The surface this nanobody covers on an OmpR/PhoB-type domain-containing protein from an unclassified Azospirillum is built from two short strands near the N-terminus, their neighbouring loops and the end of a helix. It offers exposed backbone for hydrogen bonding, small nonpolar patches and several charges. All structures and binding outcomes here come from computation, and none has been measured.

Target sequence: MEGVLSLGVFGLPHRQLEAVRAGAFELLDVSPDQAAAAPVAAFLLGWDGQAPAAARRVRGAGYGGPLIAALDGHNVDAIAAALAHGCDDAQAFPLHPRELAARIAAIRRRAAPPLRTRVRCGRLEIGRDGSDPLVDGKPLKVSPNCAKVLGIVAAARHPVPLPRIATALYGDDPPPSKTVNTYLCMLRSIMAAATGEDGWLALHDGGYVLHRPVG

Starting nanobody: QVQLQESGGGLVQAGGSLRLSCAVSGSSIFRLNMGWYRQAPGKQREFVASINFLGNTNYRDSVKGRFTISRDNAKNTVYLQMNSLKPEDTAVYYCNAFPPDLLGLGGGDNYWGQGTQVTVSS

Structure prediction before any mutation:
């Protein structure tokens, strides 16, 4: 009984949480800015007038896991707004804990990278197995760390902040943050030279994305 | 397999200080994100402070400037120095450990200690 699943909660009134407390979750009061610092399997966000900014703060803080808007009734406009601002789902609360668990699992299944598949982005093909990236089917010569950085960004569903790239790359023994910036700069130069196109690695909402250049 | 043991709680007058310790066994903490949470009766367990494996700290707004989280990787121990304590700080304080979420899919299993009571009298 060592591991337990936790849910981050912010901005939900007590009555919305009653049914969820009957479930097998530990509920943690965590602000949006701290979502990535907390051990949460999903983040529940009460949907009020400040909630769109809070949802963006959750994602901007580097939290890439399930984010579910908790509504006070069925409301198409609120659902659309929640999804537009980075939530994976929007549901009226209170929600039955078995339904909540199923929705969290479905979000995590959709987000999980395919095993052994390569990520394709236009002319680029990026592997998760440590293989060289391909440009038009031909290997792009990069260092192993550059290949890992590219793979991390390519596999993500949301923009990847520098600290999360550093975490994913070095895990146990992180170098100074400038090292990750160096790999990103080298990748931009190498990719531009190899393809004749800029903008493959773009900064968006405080994180990096792999972006197919228009030209 | 990861086990966490808190110590250092107790009764203290408002304005006083306490230092909580969390000894970890079964894994080295230098690869883990560490945190302190607290829970008063009838309330959700709430975030107090965290220190990630990179050394970056975060604090709940109500404790910022009063509490300091630190880690000693050689002793496999995390500390919470609590200064200028207030009656509203009264709670059971829990140490937490969890691996970094490298893929951004959301956290998996995480580990908790059994808690240490902090009581701040007015």
């Amino acid at each position: 009984m060592e591991g337990v699943l936790s849910l981050g909660v912010f901005g939900l009134p007590h009555r919305q949480l009653e049914a969820v407390r009957a479930g097998a979750f530990e509920l943690l009061d965590v602000s949006p800015d701290q979502a990535a610092a907390a051990p949460v399997a999903a983040f529940l966000l009460g949907w009020d007038g400040q909630a769109p900014a809070a949802a963006r703060r959750v994602r901007g803080a580097g939290y890439g896991g399930p984010l579910i808007a908790a509504l006070d009734g069925h409301n198409v406009d609120a659902i659309a707004a929640a999804l537009a601002h980075g939530c994976d789902d929007a549901q009226a609360f209170p929600l039955h804990p078995r339904e909540l668990a199923a929705r969290i699992a479905a979000i995590r299944r959709r987000a999980a990278p395919p095993l052994r598949t390569r990520v394709r982005c236009g002319r680029l093909e990026i592997g998760r197995d440590g293989s060289d990236p391909l440009v038009d089917g031909k290997p792009l010569k990069v260092s192993p760390n550059c290949a890992k950085v590219l793979g991390i960004v390519a596999a993500a569903r949301h923009p990847v902040p520098l600290p999360r790239i550093a975490t994913a790359l070095y895990g146990d023994d992180p170098p100074p943050s400038k090292t990750v910036n160096t790999y990103l700069c080298m990748l931009r130069s190498i990719m531009a030279a190899a393809t004749g196109e800029d903008g493959w690695l773009a900064l968006h909402d405080g994180g990096y994305v792999l972006h197919r250049p228009v030209g | 397999q990861v086990q966490l043991q808190e110590s250092g709680g107790g009764l203290v007058q408002a304005g006083g200080s306490l230092r909580l310790s969390c000894a970890v066994s079964g894994s080295s903490i230098f690869r883990l994100n560490m945190g302190w949470y607290r829970q008063a009766p009838g309330k959700q367990r709430e975030f107090v402070a965290s220190i990630n494996f990179l050394g970056n700290t975060n604090y709940r707004d109500s404790v910022k400037g009063r509490f300091t989280i630190s880690r000693d990787n050689a002793k496999n121990t995390v500390y919470l120095q609590m200064n200028s304590l207030k009656p509203e700080d009264t709670a059971v304080y829990y140490c937490n450990a969890f691996p970094p979420d490298l893929l951004g899919l959301g956290g998996g299993d995480n580990y908790w200690g059994q808690g240490t009571q902090v009581t701040v009298s007015s």

Numbering runs sequentially along each chain and follows no antibody scheme. Initially, the binder's framework residues Y37, R45 and F47 lie around target L28 and D29, while CDR3 spans the target's first strand, P39 and the helix bearing R108.

Round 1 tries R31->A + L54->D + F98->W + D101->G. Binder F98 rests on target A38 and P39, and L54 grazes target T167; the other two lack steady partners. The set is strongly disfavored by the calculation. No reliable pose emerges, and the blame cannot be divided.

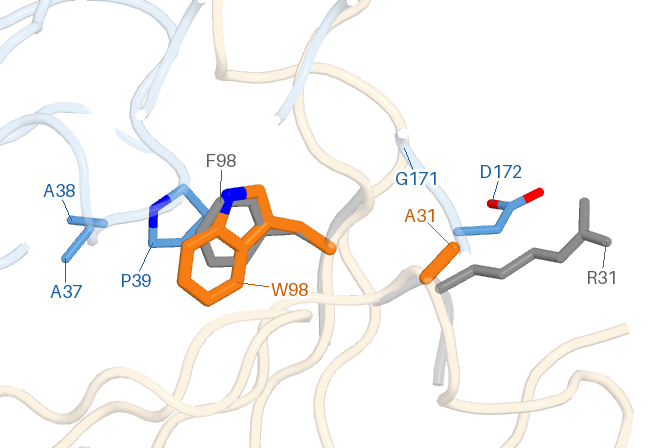
F98->W and R31->A near target A38, P39 and D172, with old side chains gray, new ones orange and target residues blue. Each close-up shows one of several predicted models, with close polar atoms joined by dashes; the text follows the consensus of the predictions, so the two can differ.

Round 2 changes only the CDR3 ring lying on target A38 and P39, with F98->V. This is predicted to weaken binding greatly, and the complex cannot be modelled with confidence. Valine is probably too short to cover the patch.

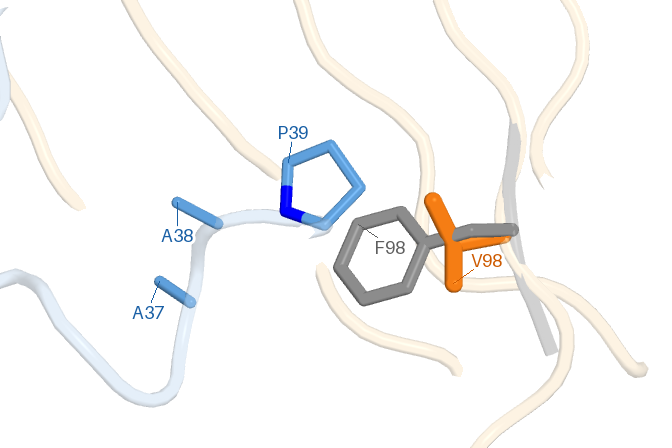
F98->V beside target A37, A38 and P39.

Round 3 makes N110->L in CDR3, where asparagine hydrogen-bonds to target S6 and the backbone of target V4 and P39. The variant is far inferior by the score. It has no dependable pose, plausibly because leucine puts nonpolar bulk among hydrogen-bonding groups.

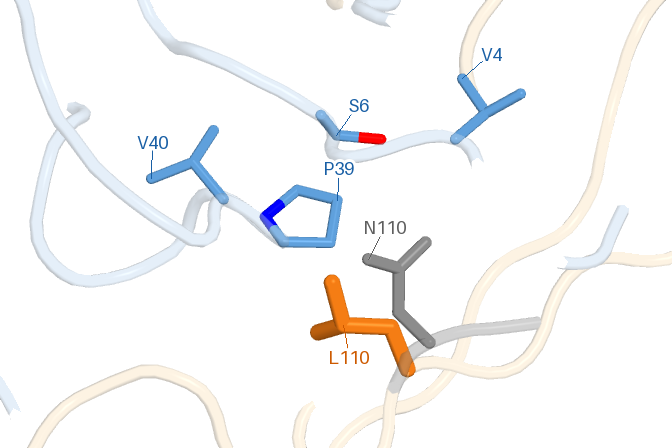
N110->L among target V4, S6, P39 and V40.

Round 4 tests L54->E in CDR2, where leucine only brushes target T167. The replacement is favored by the calculation and gives the current lead. Glutamate finds no steady partner, and binder G104 loses its backbone bond to target G65, so the contacts do not explain the gain.

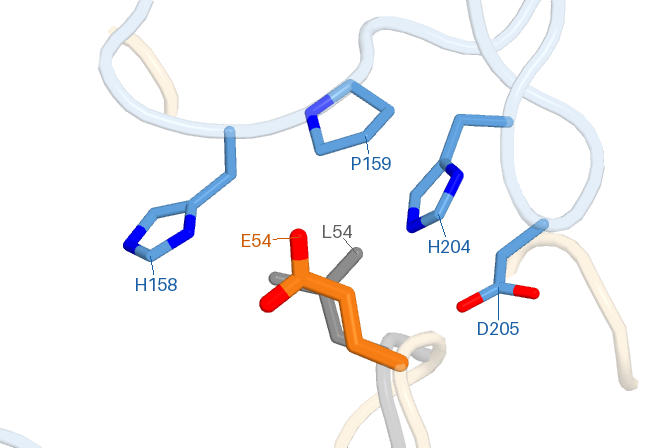
L54->E with target H158, P159, H204 and D205.

Round 5 combines N52->F + L102->I + N110->S. Binder N52 has no stable contact, L102 skims target A156 and R164, and N110 bonds to the target's first strand. The combination is predicted to stabilize the complex and is carried forward. F52 now lies on target A37, whose backbone bonds to binder S50, and I102 meets target R164 and A168. Serine keeps the bonds to target V4 and S6 but drops the one to P39. Added nonpolar contact may help, though no replacement is isolated.

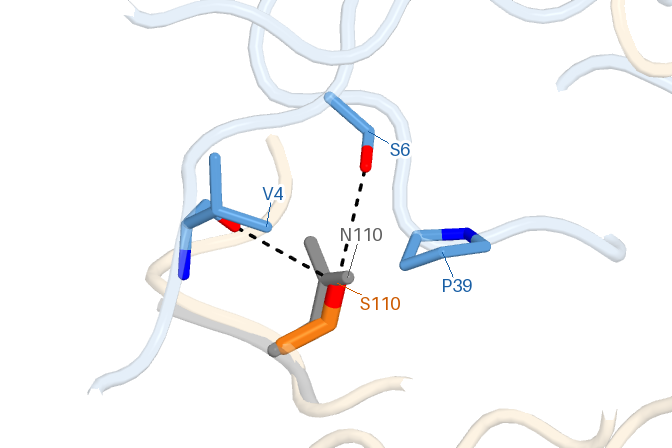
N110->S beside target V4, S6 and P39.

Round 6 introduces G106->P where the CDR3 backbone bonds to target R108. It is predicted to destabilize the complex severely, leaving no trustworthy pose. Proline restricts the backbone, which may not suit the loop with its present neighbours.

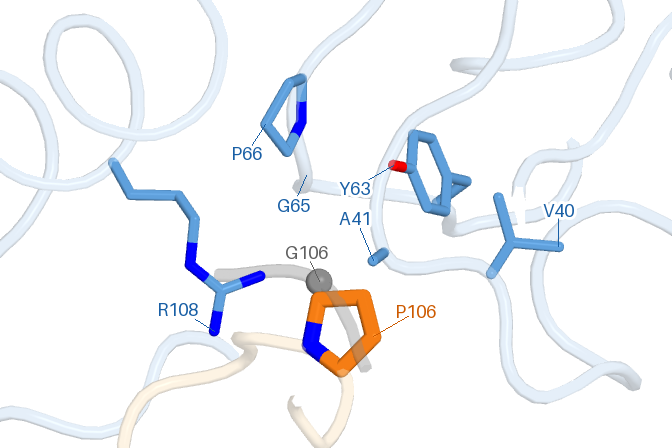
G106->P near target V40, G65 and R108.

Round 7 applies R31->F + G104->I + G107->D. In the current lead, R31 contacts target P174, G104 lightly touches target G64, G65 and R157, and the G107 backbone bonds to target V40 and R108. The calculation strongly disfavors the set and yields no credible pose. Replacing both glycines may crowd the loop.

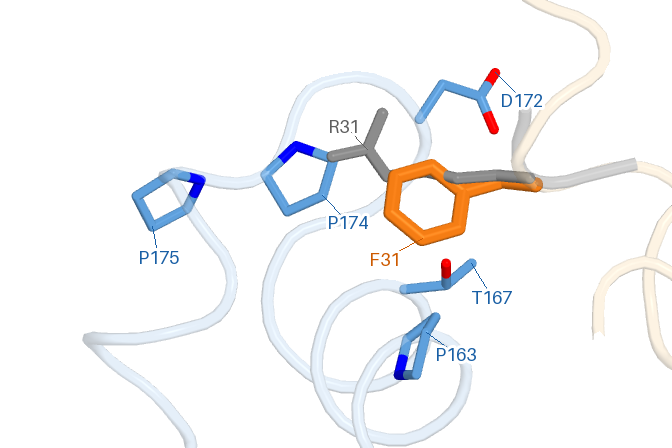
R31->F near target T167, D172 and P174.

Round 8 makes D109->Y at a CDR3 residue resting on target G3. This is predicted to strengthen binding and joins the current lead. Tyrosine extends across target G3, V4 and L5, and binder W112 also reaches V4. The ring likely covers this nonpolar stretch better than a short, charged side chain can.

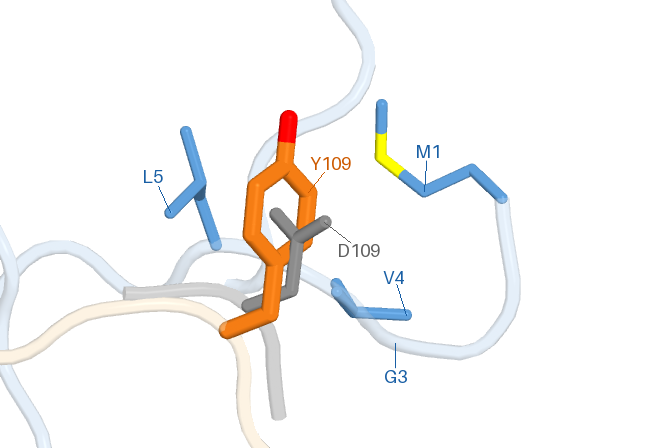
D109->Y along target G3, V4 and L5.

Round 9 tries Y59->F + D101->T + G108->I. The Y59 backbone bonds to target Q34, while D101 grazes target R164 and G108 grazes target V4, L5 and P39. The result is far inferior by the score. I108 settles against target L5 and R108, but the binder shifts, losing the Q34 bond and packing at target A37 and A111. The added bulk may displace it.

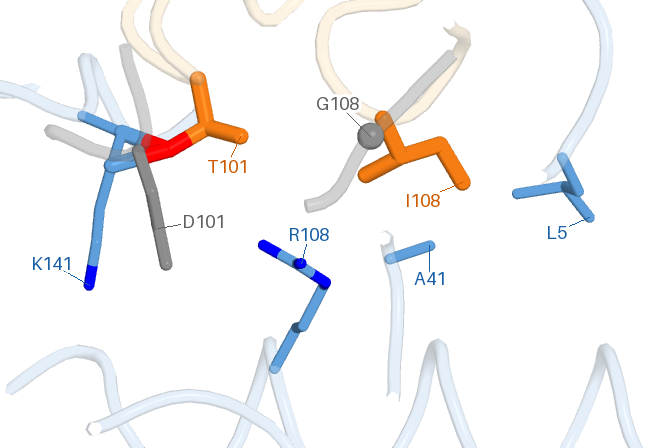
G108->I and D101->T with target L5, A41, R108 and K141.

Round 10 brings R31->P + G107->L + Y109->D, at residues touching target P174, V40 and R108, and G3 to L5, respectively. Binding is predicted to weaken sharply. P31 meets target T167, L107 touches target P39 but loses the R108 bond, and D109 no longer reaches target L5. Undoing the tyrosine probably contributes.

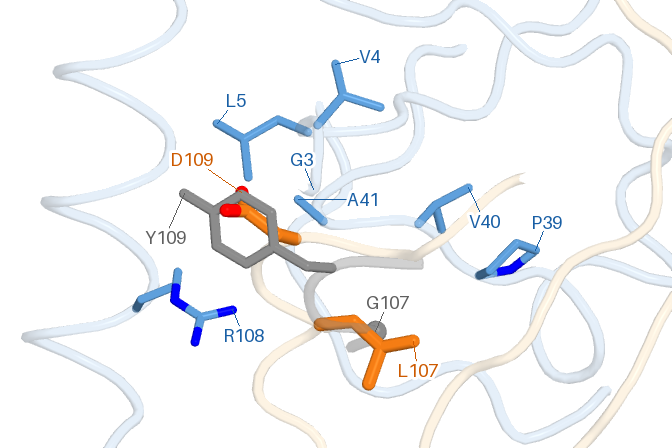
G107->L and Y109->D near target V4, L5, P39 and R108.

Round 11 tests R31->P + I102->L + S110->D. R31 lies on target P174, I102 on target R164, and S110 on target P39 while pairing with the V4 backbone. The calculation disfavors the variant. P31 and L102 move to target D172 and T167, and D110 keeps the pairing and bonds to target S6. These contacts offer no clear cause.

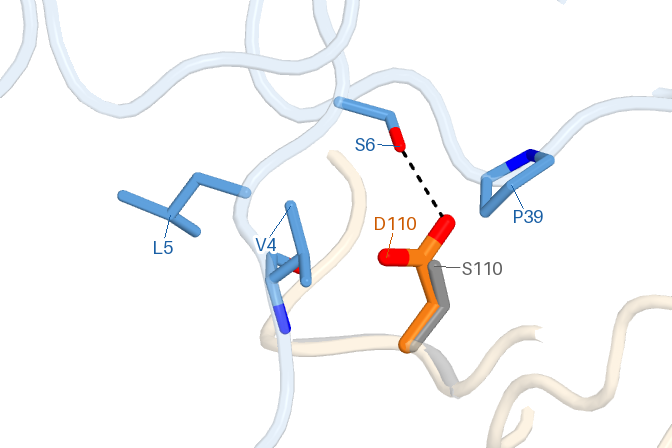
S110->D beside target V4, S6 and P39.

Round 12 isolates F98->W, over target A38 and P39. It is inferior by the score. Tryptophan retains both contacts, but binder F47 leaves target A37 and binder W112 leaves target V4, suggesting that the larger ring disturbs nearby packing.

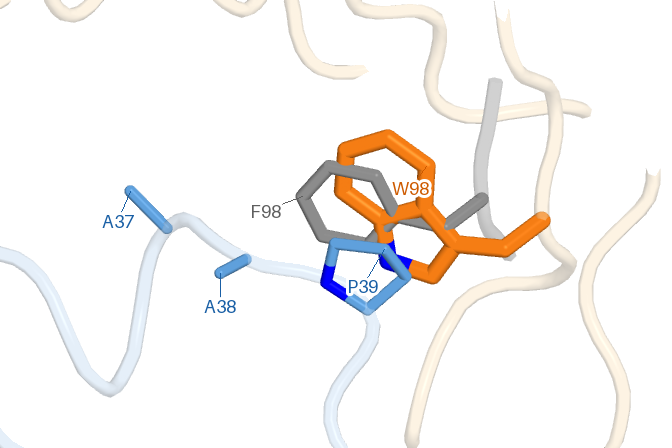
F98->W beside target A37, A38 and P39.

Round 13 takes G107->L alone, at the glycine bonded to target V40 and R108. This is predicted to destabilize the complex greatly. Both bonds disappear, the pose shifts, and binder F47 loses its backbone pairing with target D29, although binder D101 gains a salt bridge to R108. Leucine seems too large for this turn.

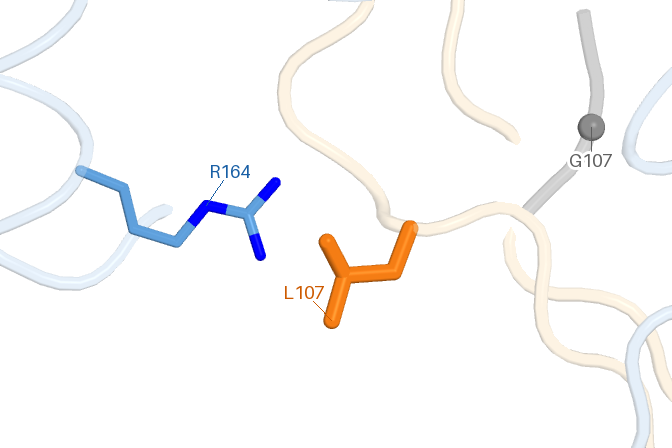
G107->L with target R164.

Round 14 makes Y59->T in CDR2, where the backbone bonds to target Q34. The calculation strongly disfavors it. Threonine merely brushes Q34, and binder S110 and W112 lose packing on target P39 and V4. Tyrosine may help hold its own backbone in bonding position.

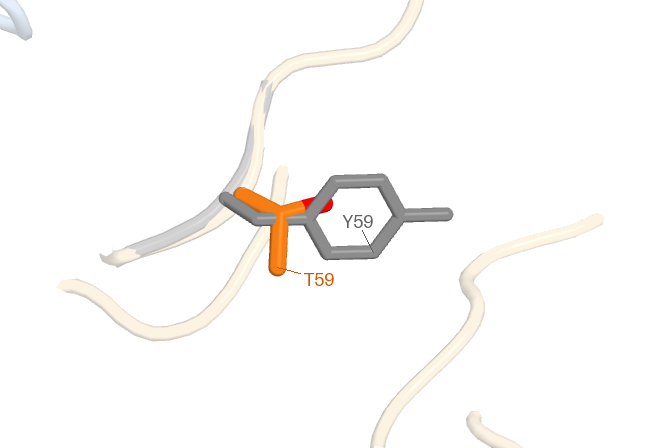
Y59->T, with no target residue near enough to draw.

Round 15 combines Y59->H + G107->F + Y111->R. Y59 bonds to target Q34, G107 to target V40 and R108, and Y111 covers target E2 and G3. The set is far inferior by the score. H59 keeps its bond and R111 adds one to the target M1 backbone. F107 presses on target A38 and P39 without the R108 bond, and binder F47 unpairs from target D29. Bulk at 107 is again a suspect.

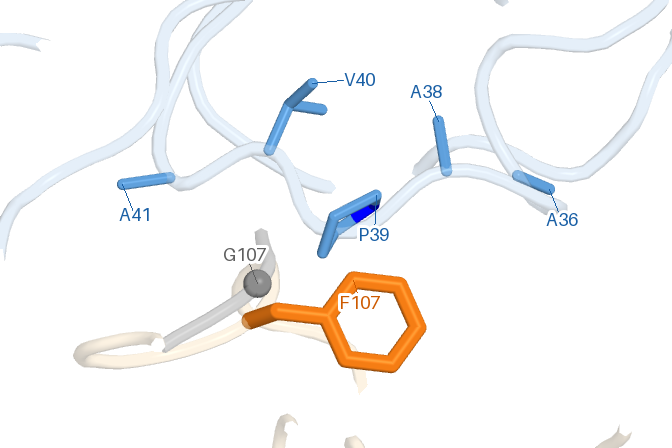
G107->F near target A38, P39 and V40.

Round 16 applies F98->W + G106->P + G107->S + Y111->L. F98 covers target A38 and P39, both glycines bond to target R108, G107 also bonds to target V40, and Y111 lies on target E2 and G3. The set is predicted to strengthen binding and becomes the current lead. W98 keeps P39 and P106 keeps the R108 bond. S107 gives up the glycine's bonds, but binder G108 now pairs with the target S6 backbone, while binder L111 and P99 contact target M1. Since W98 and P106 are each disfavored alone, the gain likely depends on the loop rearranging as a unit.

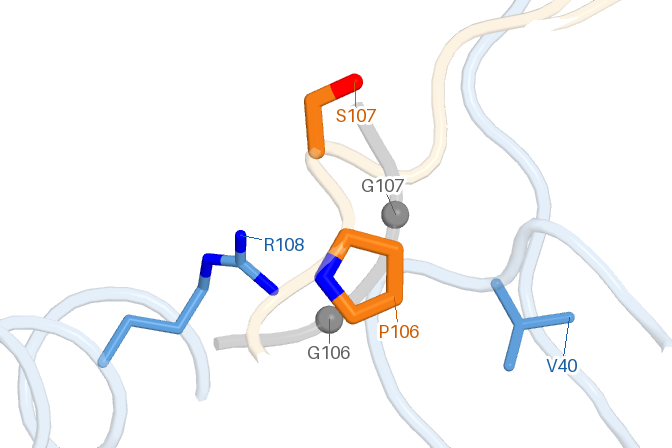
G106->P and G107->S beside target V40 and R108.

Round 17 tries F52->L + G55->Q + D101->N + L105->D. F52 sits on target A37, G55 has no steady partner, D101 skims target R164, and L105 covers target A111 and A112 while its backbone bonds to R108. The calculation heavily disfavors the set. L52 still touches A37, but binder F47 and S50 let go of it, and D105, Q55 and N101 make no lasting contact. Placing a charge at the alanine patch is a plausible cause.

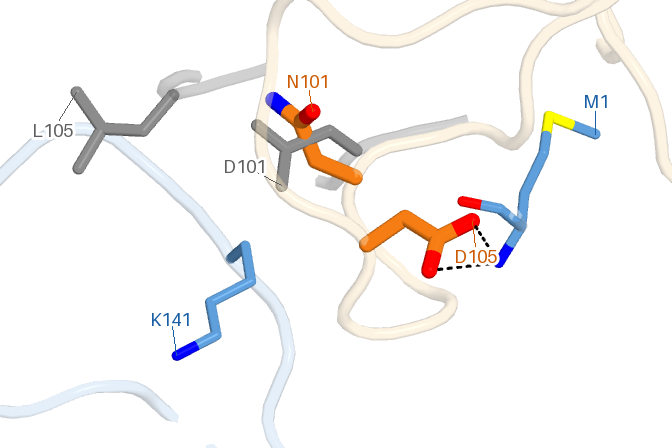
L105->D and D101->N with target M1 and K141.

Round 18 makes N96->K + G108->M + S110->V. N96 grazes target P39, while G108 and S110 pair with the backbone of target S6 and V4. The complex is predicted to be greatly destabilized. The binder docks differently, with K96 bonding to the target G62 backbone, M108 lying among target G65, P66, R108 and A111, and V110 disengaged. Lost strand pairing probably matters.

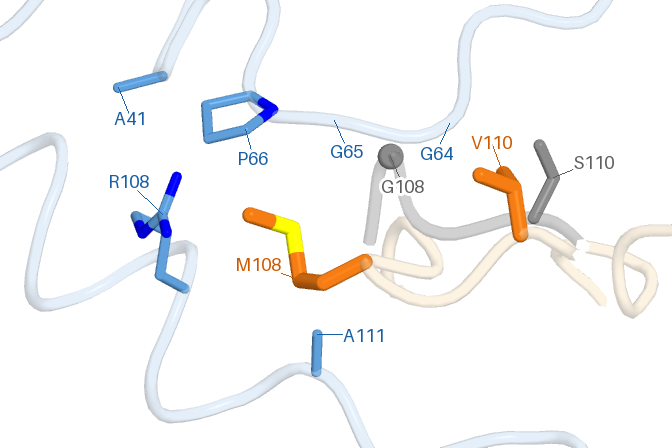
G108->M and S110->V with target G65, P66, R108 and A111.

The best design is that of round 16, far superior to the start by the score and with a confidently predicted interface. It carries N52->F + L54->E + F98->W + L102->I + G106->P + G107->S + D109->Y + N110->S + Y111->L.

Final nanobody: QVQLQESGGGLVQAGGSLRLSCAVSGSSIFRLNMGWYRQAPGKQREFVASIFFEGNTNYRDSVKGRFTISRDNAKNTVYLQMNSLKPEDTAVYYCNAWPPDILGLPSGYSLWGQGTQVTVSS

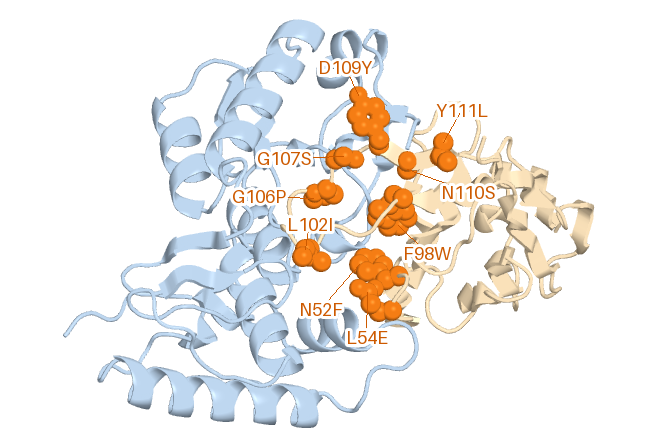
The whole final complex, with the target pale blue, the binder pale orange and side chains that differ from the start as orange spheres.

The predictions favor a CDR3 that runs along the target's first strand. Binder G108 and a small polar residue at 110 pair with target S6 and V4, tyrosine at 109 covers target G3 to L5, and leucine at 111 meets target M1. Nonpolar patches appear to want matching side chains: an aromatic at binder 98 over target P39, F47 and F52 on target A37, and L105 on target A111 and A112. The favored designs also keep binder Y59 at target Q34, the R45 salt bridge to target E26, and framework backbone pairing with target D29. Glutamate is preferred to leucine at binder 54, for unclear reasons.

In the binder, the predictions argue against valine at 98, threonine at 59 and leucine at 107 or 110. Bulk at 108 and charge at 105 also look risky, though that evidence comes only from combined replacements. W98 and P106 are favored only together with S107 and L111, so those four are best carried as a set.